Client: The target is a nuclease from Pseudomonadota, possibly one domain of it: MAPLIALAWVTLAVPCHAIDGDTIKCGTERIRLLGIDAPEMPGHCRRGRVCVEGDPYASKDALAAMLKGKVRIDRVGYDHYGRTLALVEAGGHNIACMALEEGIATYKAWYDNEGRIRQACKRSSARQ

The starting minibinder is: NVEEALKKIQEFIKENGLTYKTMKKKLDDMELQFFKRVANGKLSGYSAEDIEEFKEYLKKIIKQ

Here is the predicted structure of the unmutated complex.
């Protein structure tokens, strides 16, 4: 029996929308995209953090535009605020990789998970 | 290389008295999880440059 690698991902049956440039909400589930950091919405850059500069509304709108087609998610963990930490595909495209390619987010290794996003984006870039 | 970068960041952590408890107040959950991986040496899928960048990030965080 061949390994069912693609079946590790779960298709979401509920609609999703962008909260900001690196977080989406699907039904009641808040999902923080692995590997990327985007400009924070006003009042959301916690003290003591180095936050990405840029227009948070433009980043949010761009991420929202990437949420076309069927949404699939591979959950790898949860933070203490109850957000799911995950890889997300929409319409067959890894949206964190699209965000990096479009320049609306910055790669941060400490937000990745064992390099899963870096590796996924290498495949996407090579196929372009 | 990864082993050398790991030694350097672990040394930095020790020299500055950085612990899970003290860093819990300063790092978000994702950053704290990476901090724990550095402490445990569980860095599969990461490069020496990733580790060096995180060390520089910690320097900024502890400076205030």
């Amino acid at each position: 029996m061949a390994p069912l690698i693609a079946l590790a991902w779960v298709t979401l049956a509920v609609p999703c929308h962008a909260i900001d440039g690196d977080t989406i909400k699907c039904g009641t589930e808040r999902i923080r995209l692995l590997g990327i950091d985007a400009p924070e919405m006003p009042g959301h850059c916690r003290r003591g953090r180095v936050c990405v500069e840029g227009d948070p509304y433009a980043s949010k709108d761009a991420l929202a535009a990437m949420l076309k087609g069927k949404v699939r998610i591979d959950r790898v963990g949860y933070d203490h605020y109850g957000r799911t930490l995950a890889l997300v595909e929409a319409g067959g495209h890894n949206i964190a990789c699209m965000a990096l390619e479009e320049g609306i987010a910055t790669y941060k290794a400490w937000y990745d998970n064992e390099g899963r996003i870096r590796q996924a984006c290498k495949r996407s870039s090579a196929r372009q | 290389n990864v082993e050398e970068a790991l030694k350097k960041i672990q040394e930095f952590i020790k020299e500055n008295g950085l612990t899970y408890k003290t860093m819990k107040k300063k790092l978000d959950d994702m950053e704290l999880q990476f901090f724990k991986r550095v402490a445990n040496g569980k860095l599969s899928g990461y490069s020496a440059e990733d580790i060096e960048e995180f060390k520089e990030y910690l320097k900024k965080i502890i400076k205030q």

Consultant: All structures and binding effects here are computed predictions, not laboratory measurements.

Client: The first mutant changes binder Met30 to Gln. In helix 3, the methionine rests against target Arg32, Leu85 and Tyr111. What happens?

Consultant: It is predicted to improve binding and becomes the running best. Glutamine keeps the contacts with target Leu85 and Tyr111 but leaves Arg32. A polar side chain of similar length may suit this partly polar patch better.

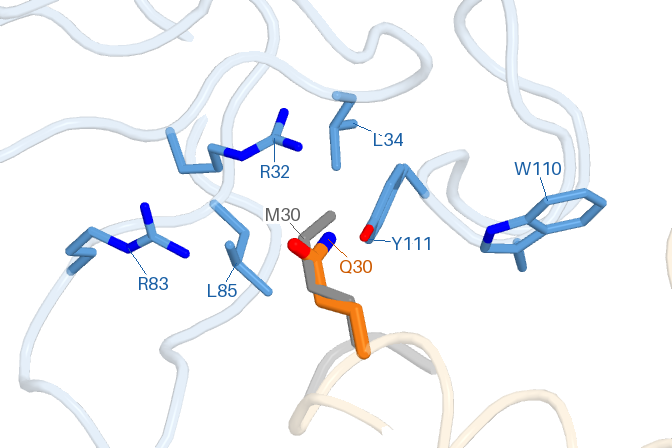
Binder Met30 to Gln, with the old side chain gray, the new one orange, and target residues including Arg32, Leu85 and Tyr111 blue. Each close-up shows one of several predicted models, with close polar atoms joined by dashes; the text follows the consensus of the predictions, so the two can differ.

Client: What about binder Asp28 to Met? This loop aspartate forms a salt bridge with target Arg49, and both touches and hydrogen-bonds to target Tyr111.

Consultant: The mutant is predicted to bind more weakly, so Asp28 stays. Methionine lies against target Arg49 but makes neither polar interaction. Binder Gln30 gains hydrogen bonds to target Asn113 and the Tyr111 backbone, apparently too little to compensate.

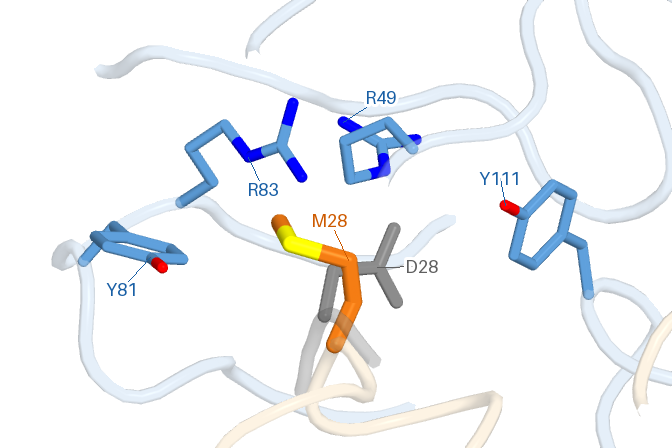
Binder Asp28 to Met, beside target Arg49 and Tyr111.

Client: And binder Phe54 to Tyr? Its ring, in helix 4, sits against target Trp110.

Consultant: That underperforms the running best in silico and is dropped. Tyrosine still meets target Trp110, but binder Asp28 loses its hold on target Tyr111, while other contacts form. The hydroxyl may shift the fit in this particular design, though the cause is unclear.

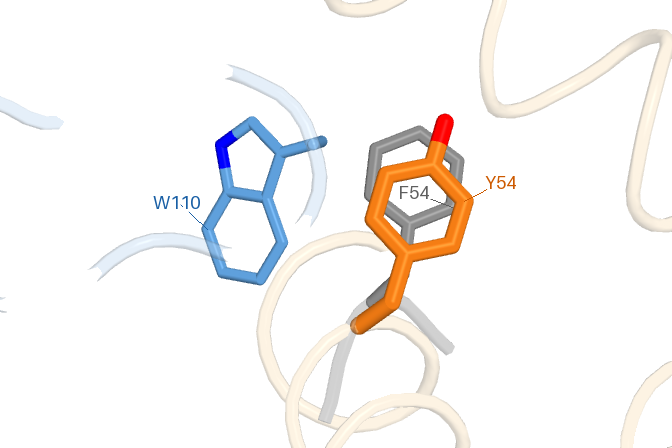
Binder Phe54 to Tyr, with target Trp110.

Client: Suppose the binder takes Lys26 to Arg, Ser47 to Thr and Tyr57 to His together. Lys26 in helix 2 grazes target Arg49, loop residue Ser47 grazes target Arg118, and Tyr57 in helix 4 leans on target Val50 and Trp110.

Consultant: Together they are predicted to strengthen binding, and all three enter the running best. Arg26 brushes target Gly48 and Arg49, while Thr47 and His57 keep their predecessors' partners. Binder Asp29 gains contact with target Asp79, and binder Glu31 loses its contact with target Trp110 and its hydrogen bond to Tyr111. No single replacement can be credited.

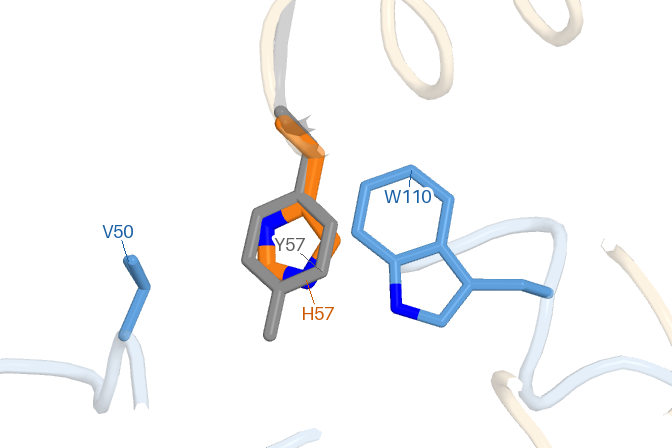
Binder Tyr57 to His, beside target Val50 and Trp110.

Client: How does binder Lys25 to Asp fare? That helix 2 lysine has no lasting contact with the target.

Consultant: Predicted binding is about the same, and Lys25 is retained. Aspartate finds no steady partner either, which may explain why the charge reversal is tolerated. Some contacts elsewhere lapse, including the salt bridge from binder Glu31 to target Arg49, without evident cost.

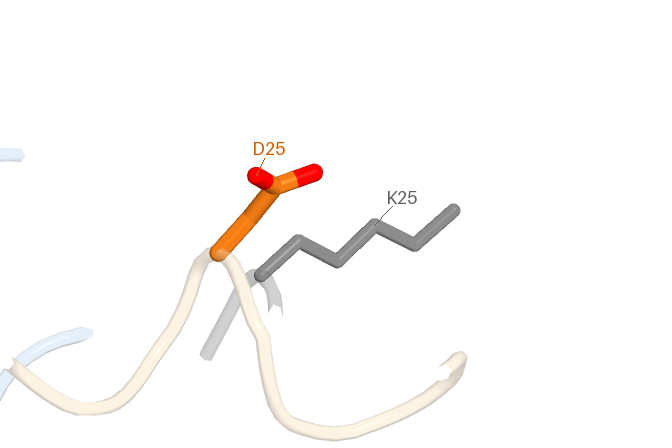
Binder Lys25 to Asp, with no target residue near enough to draw.

Client: What of binder Ala39 to Leu, in helix 3? The alanine also lacks a steady target partner.

Consultant: It performs on a par with the running best in silico and is not adopted. Leucine likewise stays off the target, so its extra hydrophobic surface probably adds nothing to the interface.

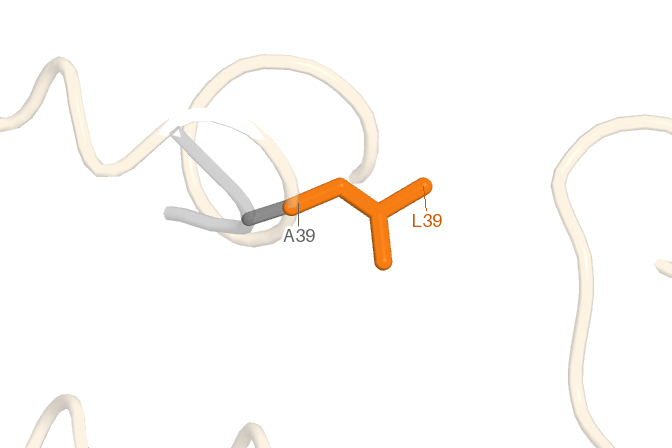
Binder Ala39 to Leu, with no target residue within drawing range.

Client: What does binder Phe54 to Tyr do in the present running best? The phenylalanine still contacts target Trp110.

Consultant: This time predicted binding is essentially unchanged, and Phe54 stays. Tyrosine meets the same tryptophan, and no other contacts change. The hydroxyl brings no gain in either setting, and its cost seems to depend on the surrounding sequence.

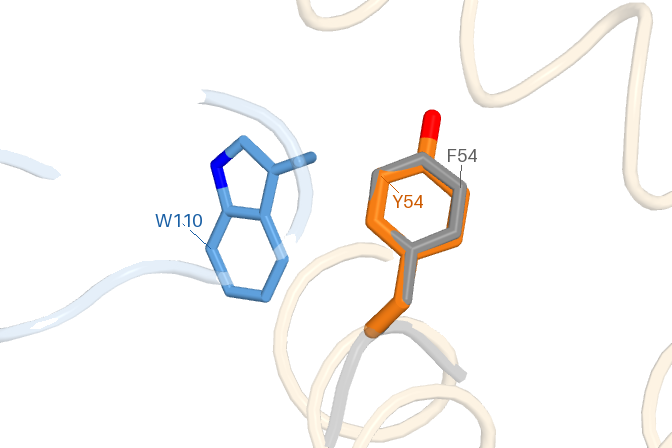
Binder Phe54 to Tyr, next to target Trp110.

Client: Binder Phe34 touches target Trp110 from helix 3. What about Phe34 to Leu?

Consultant: This replacement is predicted to impair binding and is set aside. Leucine still reaches target Trp110, while binder Glu31 shifts its packing from target Tyr111 to Trp110. A flat aromatic ring probably fits the tryptophan better than a smaller, branched side chain.

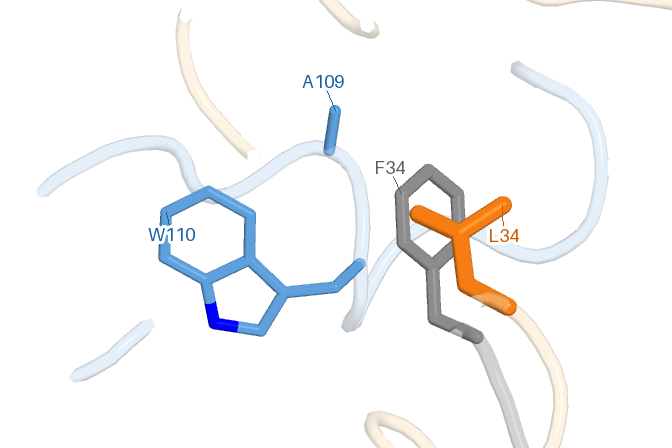
Binder Phe34 to Leu, near target Ala109 and Trp110.

Client: And binder Phe34 to Ile, at that same contact with target Trp110?

Consultant: It is predicted to bind far more weakly, so Phe34 remains. Isoleucine touches the tryptophan, but binder Tyr46 loses its packing and backbone hydrogen bond with target Glu114. Isoleucine also lacks the ring, and its branching next to the backbone may fit this helix less well than leucine does.

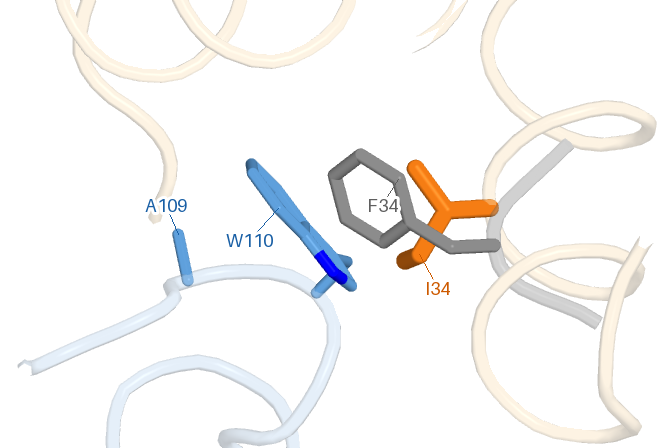
Binder Phe34 to Ile, near target Ala109 and Trp110.

Client: Consider binder Tyr46 to Trp, Phe54 to Trp and His57 to Tyr. Loop residue Tyr46 lies against target Ala109 and Glu114 and hydrogen-bonds to the backbone of Asp112 and Glu114. Phe54 touches target Trp110, and His57 touches target Val50 and Trp110.

Consultant: The combination underperforms badly in silico, and none of it is kept. Trp46 contacts target Ala109, Asn113 and Glu114, trading the old hydrogen bonds for one to the Ala109 backbone. Trp54 and Tyr57 retain their positions' partners, with Tyr57 also bonding to the backbone of target Val50. Crowding by larger rings or the lost hydrogen bonds could be responsible, but the replacements cannot be judged separately.

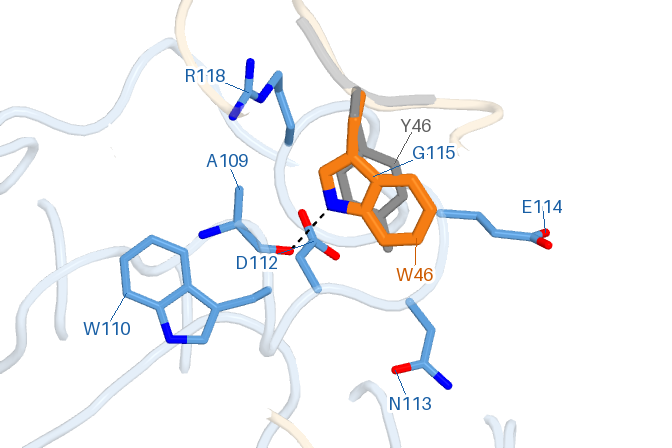
Binder Tyr46 to Trp, among target Ala109, Asp112, Asn113 and Glu114.

Client: What about binder Asp28 to Ile? The aspartate still pairs with target Arg49 and hydrogen-bonds to Tyr111.

Consultant: That is predicted to weaken binding greatly, and Asp28 stays. The mutant cannot be placed reliably on the target, so its contacts are unknown. Isoleucine offers neither a charge nor a side-chain hydrogen bond, and its branching may also strain the loop.

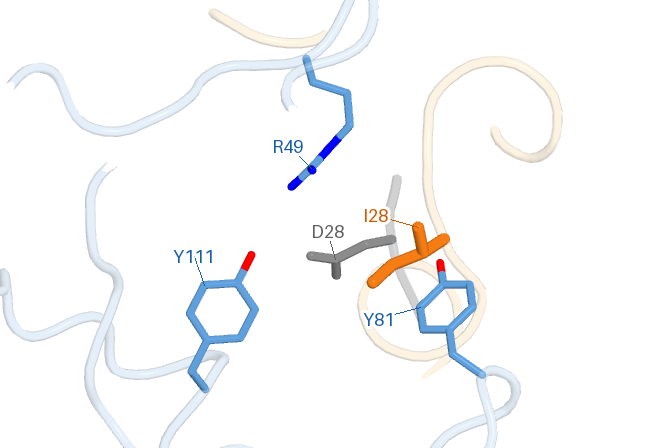
Binder Asp28 to Ile, overlaid on the earlier design's pose beside target Arg49, Tyr81 and Tyr111.

Client: How about binder Arg37 to Lys? This helix 3 arginine makes a salt bridge with target Glu114.

Consultant: The mutant is predicted to bind more tightly and becomes the running best. Lysine has no persistent target contact, while binder Glu31 regains its contact with target Trp110. With a salt bridge lost, the contacts do not readily explain the gain.

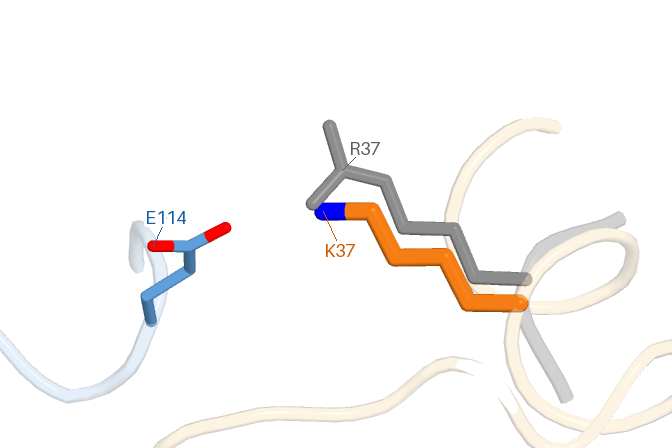
Binder Arg37 to Lys, with target Glu114.

Client: And binder Gly45 to Ile? This loop glycine only skims target Glu114, Gly115 and Arg118.

Consultant: Isoleucine is predicted to impair binding, so glycine is kept. The new side chain settles against target Glu114, which gains a salt bridge to binder Lys37 but loses its packing with binder Tyr46. The loop may need glycine's flexibility or small size.

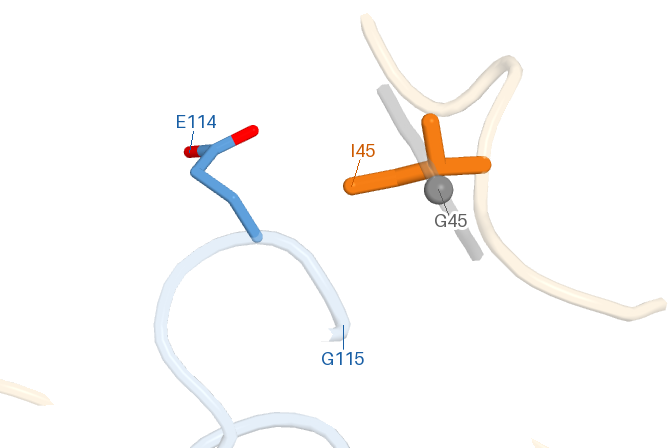
Binder Gly45 to Ile, beside target Glu114 and Gly115.

Client: Take binder Gly45 to Lys, Glu53 to Pro and Phe54 to Lys together. The glycine has those same glancing contacts, while the other two meet target Trp110 from helix 4.

Consultant: This mutant is predicted to bind much more weakly and is discarded. Its position on the target is too uncertain to assign contacts. Proline could disrupt the helix, and Lys54 puts a charge where a ring meets the tryptophan, but the blame cannot be apportioned among the three.

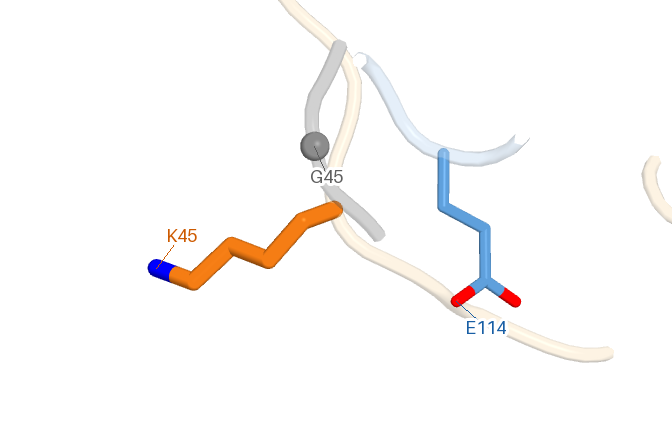
Binder Gly45 to Lys, superimposed on the earlier design's pose near target Glu114.

Client: What does binder Asp29 to Gln do? In helix 3, the aspartate touches target Asp79 and His80.

Consultant: Predicted binding holds about level, so the running best stands. Glutamine keeps both partners and adds hydrogen bonds to the side chain and backbone of target His80. These may merely replace bonds to water, yielding little net benefit.

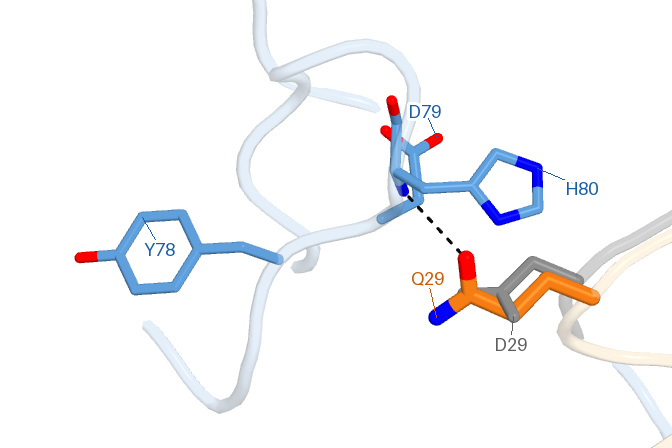
Binder Asp29 to Gln, alongside target Tyr78, Asp79 and His80.

Client: And binder Tyr46 to His? The tyrosine rests on target Ala109 and Glu114 and bonds to the backbone of Asp112 and Glu114.

Consultant: The two are about even in silico, and Tyr46 stays. Histidine touches target Ala109 and Asp112 and keeps the Asp112 hydrogen bond. It lets go of target Glu114, but a salt bridge from binder Lys37 to that residue may compensate.

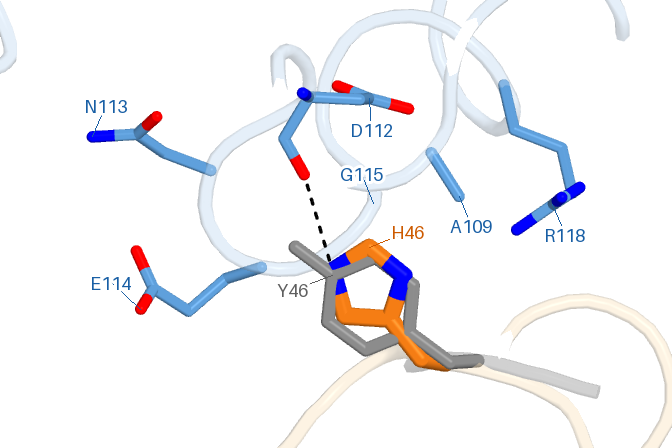
Binder Tyr46 to His, among target Ala109, Asp112 and Glu114.

Client: What about binder Asp28 to Tyr, where the aspartate engages target Arg49 and Tyr111?

Consultant: It is predicted to weaken binding and is not carried forward. Tyrosine lies against target Arg49 and Cys51 and hydrogen-bonds to the backbone of target His44 and Arg46. However, binder positions 28 and 31 both lose their salt bridges to target Arg49. As with methionine and isoleucine, the missing negative charge is a likely cause.

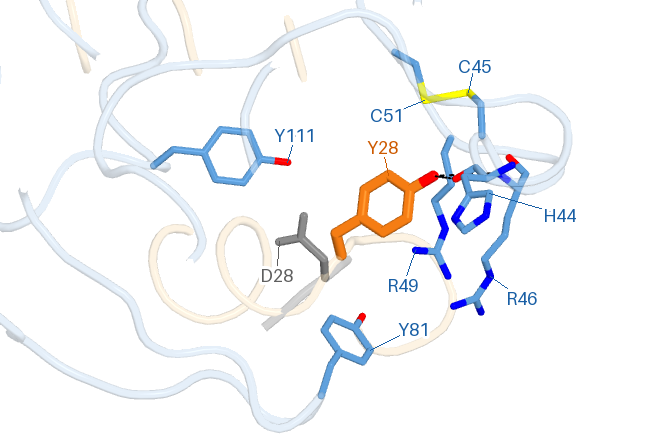
Binder Asp28 to Tyr, with target His44, Arg46, Arg49 and Cys51.

Client: How does binder Gln30 to Trp fare? The glutamine contacts target Leu85 and Tyr111 and now hydrogen-bonds to the latter's backbone.

Consultant: It underperforms in silico by a wide margin, so Gln30 remains. Tryptophan touches target Leu34, Leu85 and Tyr111 but loses the hydrogen bond. Since methionine also trails glutamine, this site seems to prefer a slender polar side chain to hydrophobic bulk.

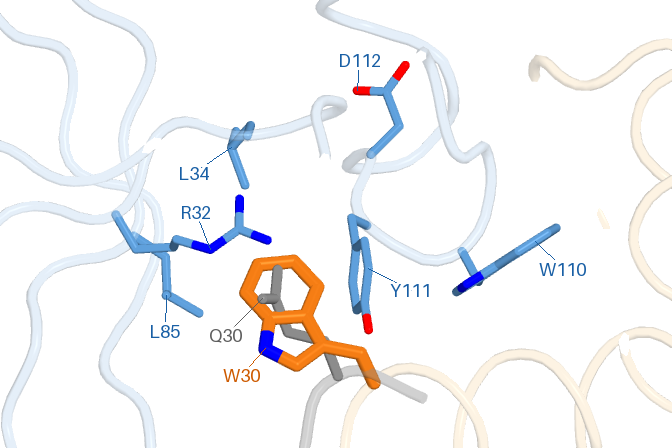
Binder Gln30 to Trp, near target Leu34, Leu85 and Tyr111.

Client: Which design is best overall?

Consultant: The binder carrying Lys26 to Arg, Met30 to Gln, Arg37 to Lys, Ser47 to Thr and Tyr57 to His. It is predicted to bind far more tightly than the start, with a confidently modelled interface.

Its sequence is: NVEEALKKIQEFIKENGLTYKTMKKRLDDQELQFFKKVANGKLSGYTAEDIEEFKEHLKKIIKQ

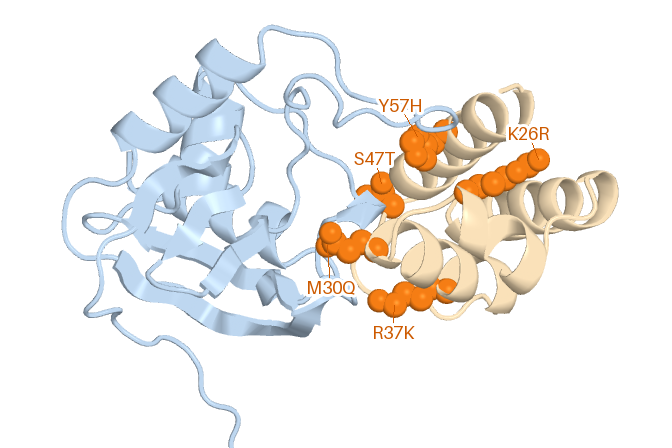
The whole final complex, with the target pale blue, the binder pale orange and side chains that differ from the start as orange spheres.

Client: So what does this target want from a binder?

Consultant: The predictions favor rings around target Trp110, supplied by binder Phe34, Phe54 and His57 and flanked by Glu31 and Glu53. Phenylalanine is preferred to leucine or isoleucine at 34, and tyrosine offers no advantage at 54.

They also favor aspartate at binder position 28, pairing with target Arg49 and bonding to Tyr111, and glutamine at 30, against target Leu85 and Tyr111. Binder position 46 suits a ring that can hydrogen-bond to the backbone of target Asp112, either tyrosine or histidine. Lysine is preferred to arginine at binder position 37, while Arg26, Thr47 and His57 are supported only as a group. Binder Asp50 pairs with target Arg118, though no mutant tests its importance.

On the binder, the predictions argue against removing the charge at 28, giving up the ring at 34, or adding hydrophobic bulk at 30 or 45. They also disfavor enlarging the rings at 46, 54 and 57 together, or combining proline at 53 with lysines at 45 and 54. Overall, they favor matching the target's charge and shape over simply adding contacts.